# Fitting a helical minibinder to a Nocardia regulator

A phenylalanine stands out on one helix of the target, a putative transcriptional regulator from Nocardia. Its neighborhood includes valines, a methionine and a second helix bearing tryptophans and arginines. The binder designed against this surface is a 92-residue minibinder. Every structure and binding effect described here is a computational prediction, and none comes from an experiment.

Target sequence, which may be one domain of the protein: MDFVNQRVSENAATPFTTVMARVAAAEMAVLDLLARVPWLTVTQLAAEIELDQWVVRWAVIRLGTQRLIERRGGPDTDAWRITWRGKAFLKQIARDLEPRGRT

Starting binder: SSDDEELAREGADLLLQGFEGQAKHLKKMLENGELEKAEESLEAVLWFVKPIVEFKVENAKSPELKAKVKEVVEKVKAVEKALEKVRERLRQ

All substitutions are in the binder. Each variant is compared with the parent sequence, meaning the best design up to that point. At the outset, the binder cannot be placed on the target with confidence.

## The facing surfaces of the binder helices

The first variant carries F48N in helix 2, and its predicted binding is weaker. Neither it nor the parent has a reliable pose, so no particular contact can be blamed. Asparagine is smaller and much more polar than phenylalanine, and may remove hydrophobic surface that the binder needs. F48 stays.

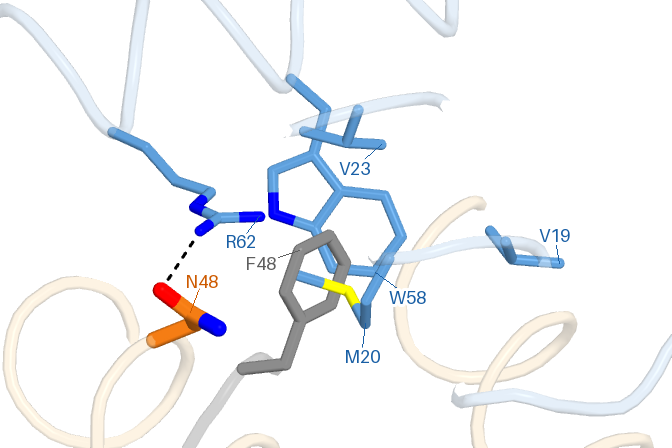
F48N near target V19, M20, V23, W58 and R62, with the old side chain in gray, the new one in orange and target residues in blue. Throughout, dashed lines are the polar contacts of just the one model drawn; a bond that most other predictions lack is treated as absent in the text.

G18L, in helix 1, is predicted to be advantageous. The binder now adopts a credible pose, in which L18 rests against the target's F16. Glycine has no side chain to offer an aromatic ring, whereas leucine can cover it and also favors helix formation. Either effect could contribute. This variant becomes the parent sequence.

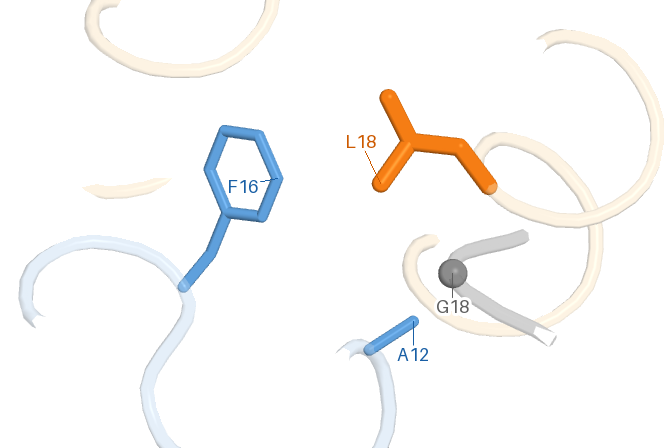
G18L with target residues A12 and F16.

With F55Y in helix 2, predicted binding is essentially unchanged. F55 lies against the target's T65, while Y55 meets target R57 and I61 in a shifted pose. Binder P51 picks up the contact with T65, and binder H25 leaves target A13. The gains and losses seem to balance, and the parent keeps F55.

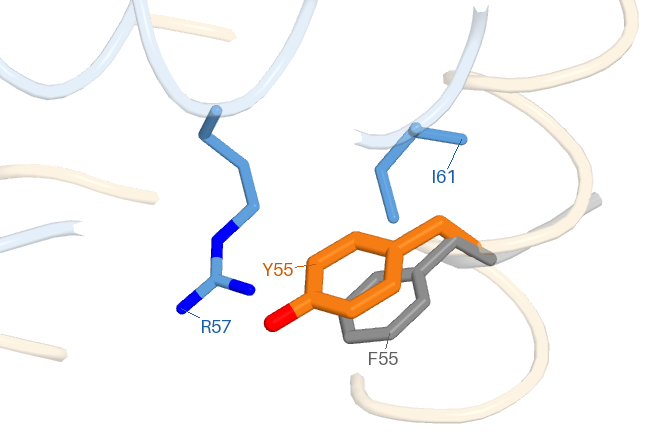
F55Y with target R57 and I61, the old binder laid onto the new pose.

S41Y, also in helix 2, makes predicted binding stronger. The serine has no steady partner, but the longer tyrosine reaches the target's F16. Binder L7 and L14 also settle against target I61, and binder A44 against target M20, although binder H25 loses target A13. A second side chain against F16 plausibly helps seat both helices. S41Y joins G18L in the parent.

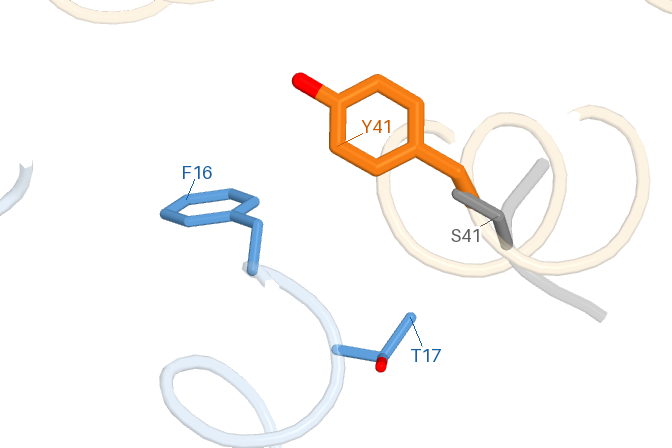
S41Y with target residues F16 and T17.

## Along helix 1 and the later turns of helix 2

The pair Q22M/P51Q is predicted to be very damaging. In the parent, Q22 on helix 1 touches the target's F16, and P51 on helix 2 touches the target's Q66. The variant has no dependable pose. Methionine removes a polar amide, and replacing proline may alter the shape of helix 2, but the two effects cannot be separated. Neither substitution is kept.

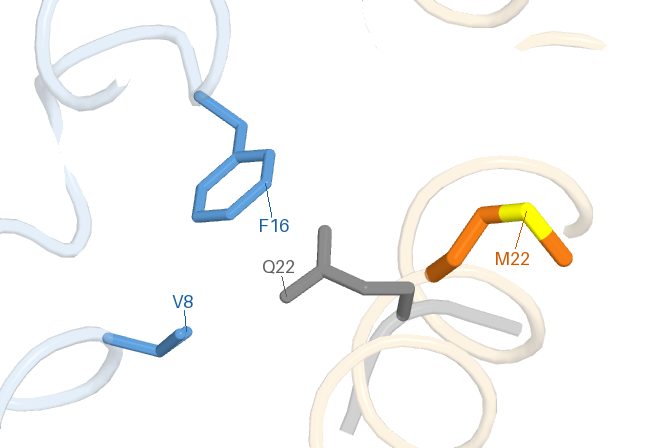
Q22M with target V8 and F16, the variant laid onto the earlier design's pose.

Predicted binding is weaker with D4E, near the start of helix 1. D4 forms a salt bridge with the target's R67, whereas the glutamate variant cannot be placed reliably. Since the charge is preserved, the extra length may be the problem. Short polar side chains also often stabilize the first turn of a helix. The parent is unchanged.

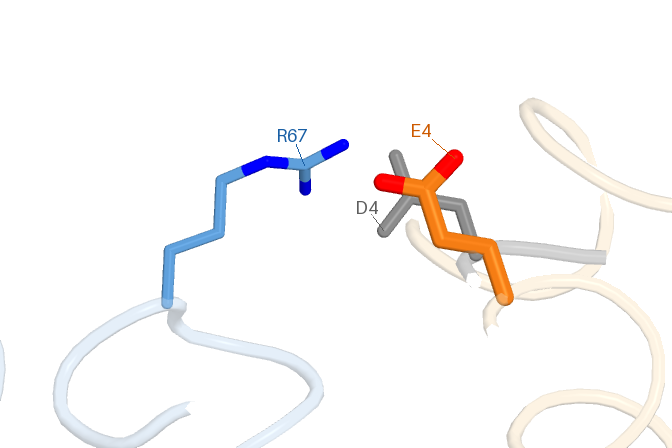
D4E with target residue R67.

For D4S/E6K, predicted binding is much weaker. The parent's D4 pairs with target R67 and its E6 only grazes target R71, while the variant's position on the target is uncertain. Together the substitutions remove two negative charges and add a positive one near target arginines. Repulsion is a possible cause, but this variant alone cannot show which change matters. It is set aside.

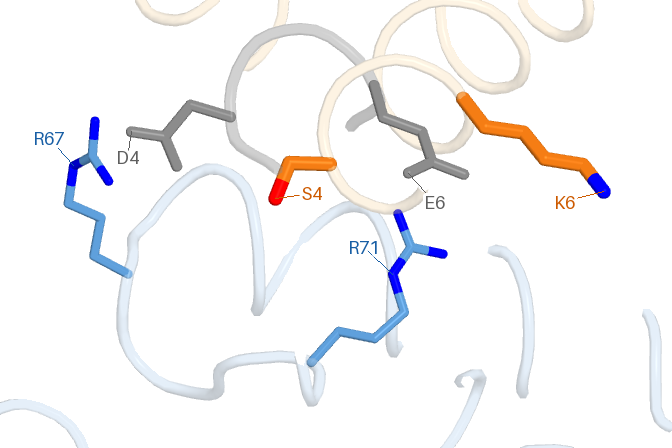
D4S/E6K with target R67 and R71, the variant laid onto the earlier design's pose.

F55E is predicted to be severely damaging. The ring that lay against the target's T65 is gone, and the pose is no longer trustworthy. Tyrosine was accepted here, which suggests that the position needs a broad, largely nonpolar side chain. A carboxylate is costly to shield from water unless it finds a well-placed partner. F55 remains.

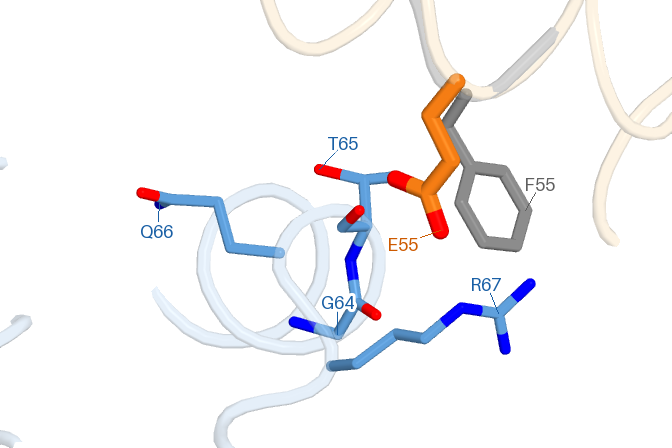
F55E with target G64, T65, Q66 and R67, the variant laid onto the earlier design's pose.

Combining E10L/L15Y in helix 1 leaves predicted binding far weaker. In the parent, E10 makes a salt bridge with target R71 and L15 fits against target W58, but the variant yields no convincing complex. Leucine cannot replace the charge pairing, and tyrosine may crowd the tryptophan. Either could be responsible, and both are dropped.

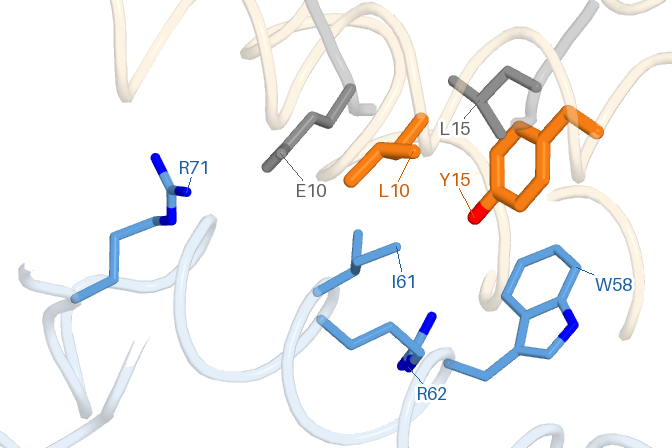
E10L/L15Y with target residues W58, I61, R62 and R71.

## Around the target's P15 and W58

With H25Y/K56D, predicted binding is much stronger. H25 on helix 1 has no lasting contact, whereas Y25 lies against the target's T14 and P15, and binder Y41 additionally reaches target T17. Aromatic rings often stack well on proline. Position 56 on helix 2 has no steady partner as either lysine or aspartate, though the charge reversal could suit this arginine-rich surface. The new contacts point toward Y25, but neither substitution is tested alone. Both enter the parent sequence.

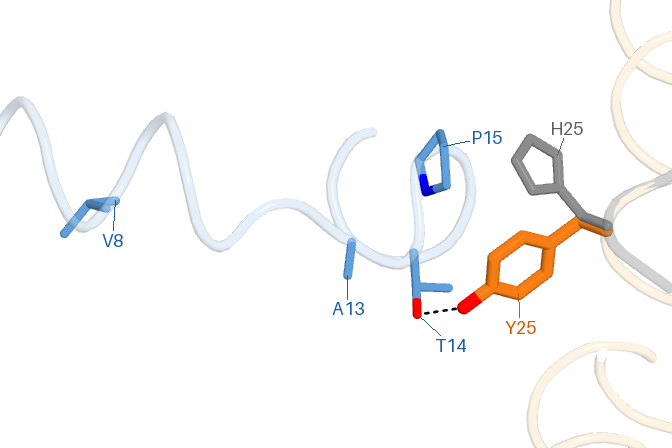
H25Y with target residues V8, A13, T14 and P15.

L15F/F55S is predicted to be highly damaging. The parent's L15 touches target W58 and its F55 touches target T65, while the variant has no well-defined placement. Serine removes the large side chain at position 55, which may be enough to explain the result. It is therefore unclear whether phenylalanine could work at position 15. The parent stands.

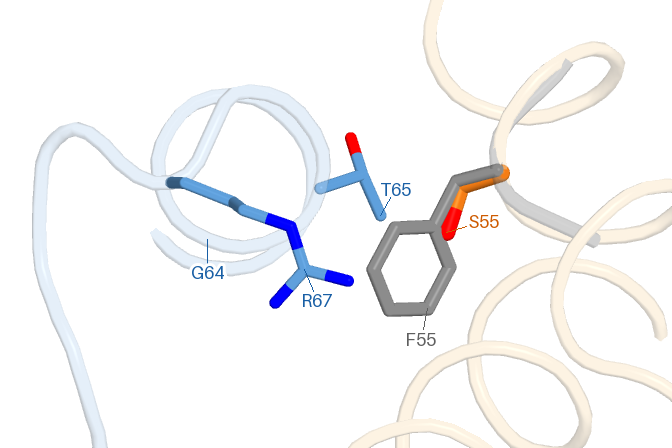
F55S with target G64, T65 and R67, the variant laid onto the earlier design's pose.

F48L is predicted to be tolerated, with no appreciable change in binding. F48 nestles among target F16, M20, V23, W58 and R62, and makes a backbone hydrogen bond to R62. Leucine keeps that bond and the packing against V23 and W58. Binder A44 gains target F16 and binder W47 gains target V23 and A24, while binder Y25 and Y41 lose target P15 and T17, respectively. The neighbors appear to compensate for the smaller hydrophobic residue. With no clear gain, F48 is retained.

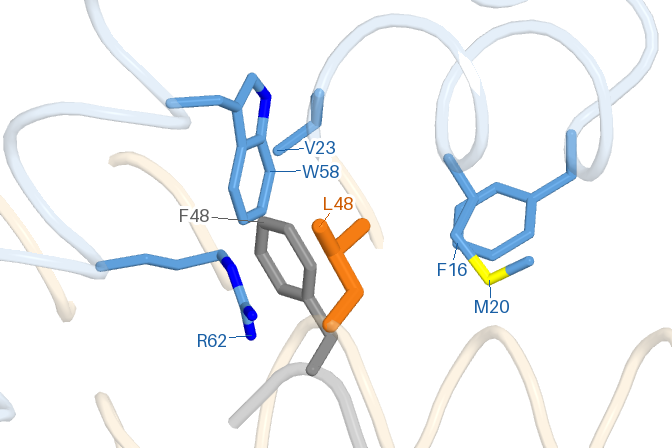
F48L with target residues F16, M20, V23, W58 and R62.

L15N on its own weakens predicted binding. Leucine sits firmly against the target's W58, but asparagine only brushes it. The pose shifts, and binder Y41 loses target T17. A polar amide is probably a poorer cover for the tryptophan ring than a branched hydrocarbon, so L15 stays.

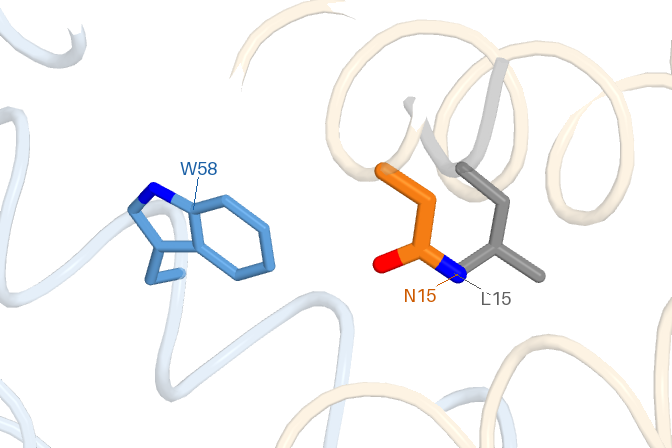
L15N with target residue W58.

Predicted binding is far weaker for F48R. Arginine keeps the backbone hydrogen bond to target R62, but of the phenylalanine's packing partners it retains only target M20. Its positive charge also sits close to that of R62. As the pose moves, binder W47 loses its packing against R62 and binder Y41 leaves target T17. Together with the asparagine and leucine variants, this suggests that position 48 needs to be hydrophobic, though not necessarily aromatic. The substitution is discarded.

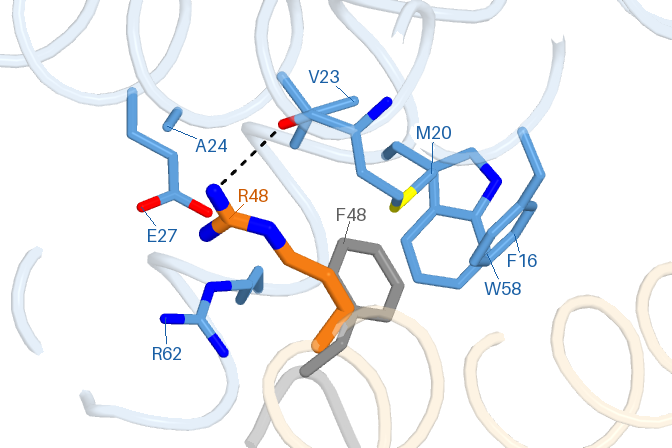
F48R with target residues F16, M20, V23, A24, E27, W58 and R62.

## The ends and middle of the interface

D4S, this time alone, is predicted to be advantageous. The salt bridge to target R67 gives way to a hydrogen bond from S4 to the backbone of target P75. The pose shifts, and binder N59 gains a hydrogen bond to target R71. The salt bridge is evidently dispensable in this background, and a short polar residue seems to suit the position. The result casts suspicion on E6K in the earlier pair, although the parent has changed since then. D4S is carried forward.

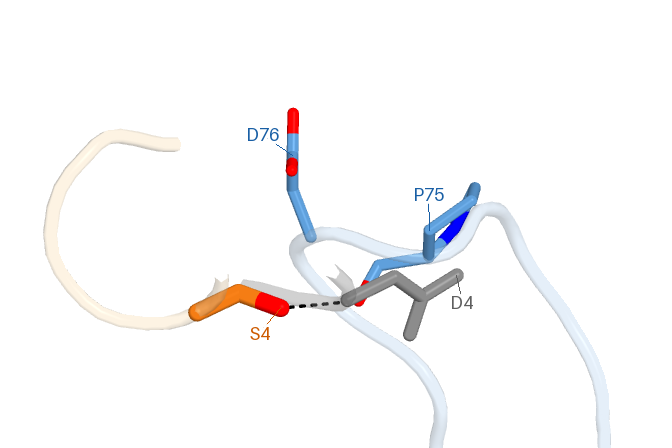
D4S with target P75 and D76, the old binder laid onto the new pose.

F55W leaves predicted binding about where it was. In the current pose, F55 lies against target I61 and R71. Tryptophan keeps both and extends to target W80, but binder N59 loses its hydrogen bond to R71. The added packing may simply offset that loss. The parent keeps its phenylalanine.

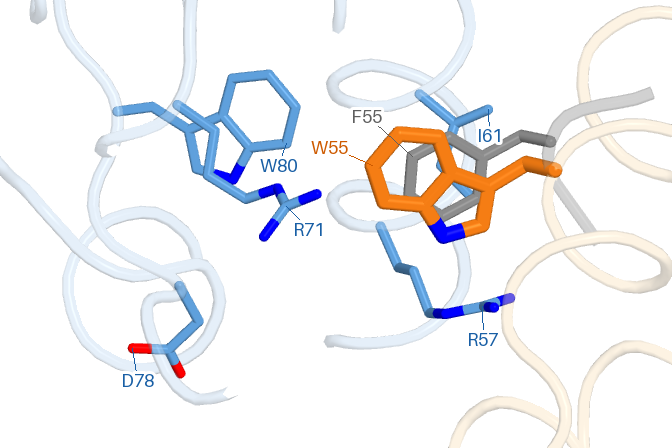
F55W with target residues R57, I61, R71, D78 and W80.

F55N is predicted to be strongly damaging. Asparagine gives up target I61 and R71 and touches target T65 in a displaced pose. Binder L7 moves from target Q53 and R57 to I61 and T65, binder E10 meets I61, and binder L15 loses target F16. The new contacts apparently do not make up for the old ones. As with glutamate, a polar replacement seems unable to do the work of an aromatic ring, and F55 is kept.

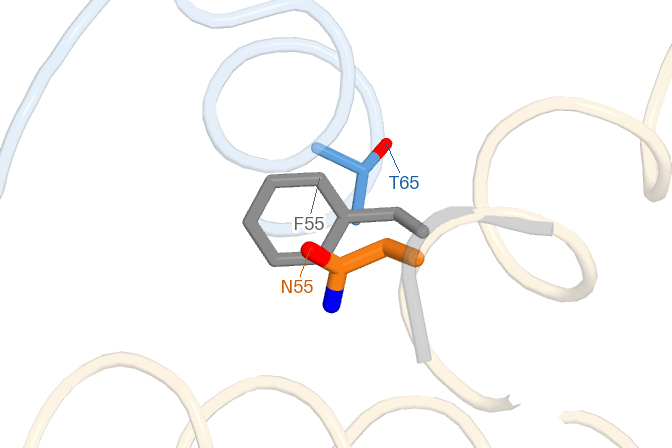
F55N with target T65, the old binder laid onto the new pose.

For Q22I/V45M, predicted binding is weaker. In the parent, Q22 touches target F16, and V45 on helix 2 touches target F16 and M20. The variant binds in a different pose, where I22 only skims target N5 and M45 only skims M20. Both new residues are hydrophobic, so shape may matter as much as nonpolar character near F16. Which substitution moves the binder is unresolved, and neither is adopted.

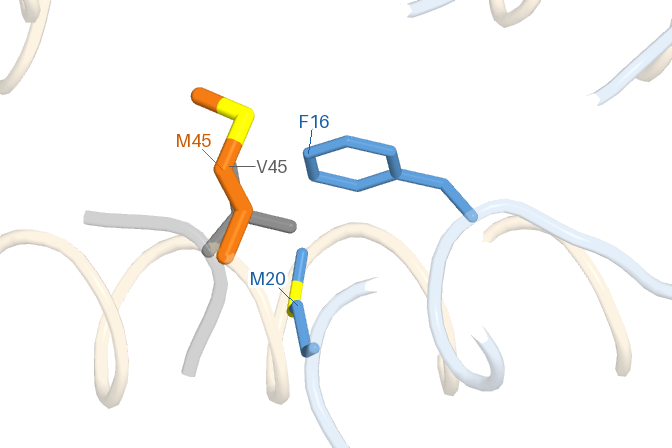
V45M with target residues F16 and M20.

## The whole interface

The best design carries D4S/G18L/H25Y/S41Y/K56D. Its predicted binding is much stronger than that of the starting binder, and its interface is modelled with confidence.

Final binder: SSDSEELAREGADLLLQLFEGQAKYLKKMLENGELEKAEEYLEAVLWFVKPIVEFDVENAKSPELKAKVKEVVEKVKAVEKALEKVRERLRQ

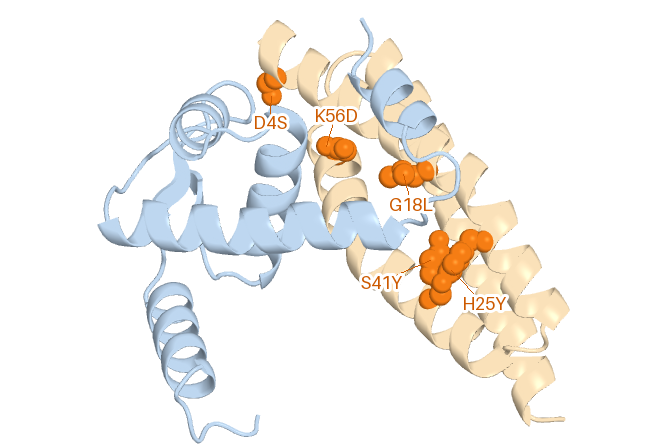
The final complex, with the target in pale blue, the binder in pale orange and side chains that differ from the start as orange spheres.

The predictions favor a binder that surrounds the target's F16 from both helices, here with L15, L18, F19, Q22, V45 and V49. Leucine does better than glycine at position 18 and better than asparagine at position 15, where it also covers target W58. Position 48 calls for a sizable hydrophobic residue, phenylalanine or leucine. In the final model, F48 sits among target V19, M20, V23, W58 and R62.

Aromatic side chains are favored toward the edges. Binder Y25 and Y41 flank the target's P15, although Y25 was only assessed together with K56D. At position 55, where phenylalanine meets target I61 and R71, tyrosine and tryptophan do about as well. Polar contacts complete the modelled interface: binder S4 bonds to the backbone of target P75, binder N59 bonds to target R71, and binder D56 now forms a salt bridge with target R57.

The predictions argue against asparagine at positions 15, 48 and 55, glutamate at positions 4 and 55, and arginine at position 48 beside the target's R62. They also advise caution with added positive charge near the target's other arginines, and with reshaping side chains that already fit around F16.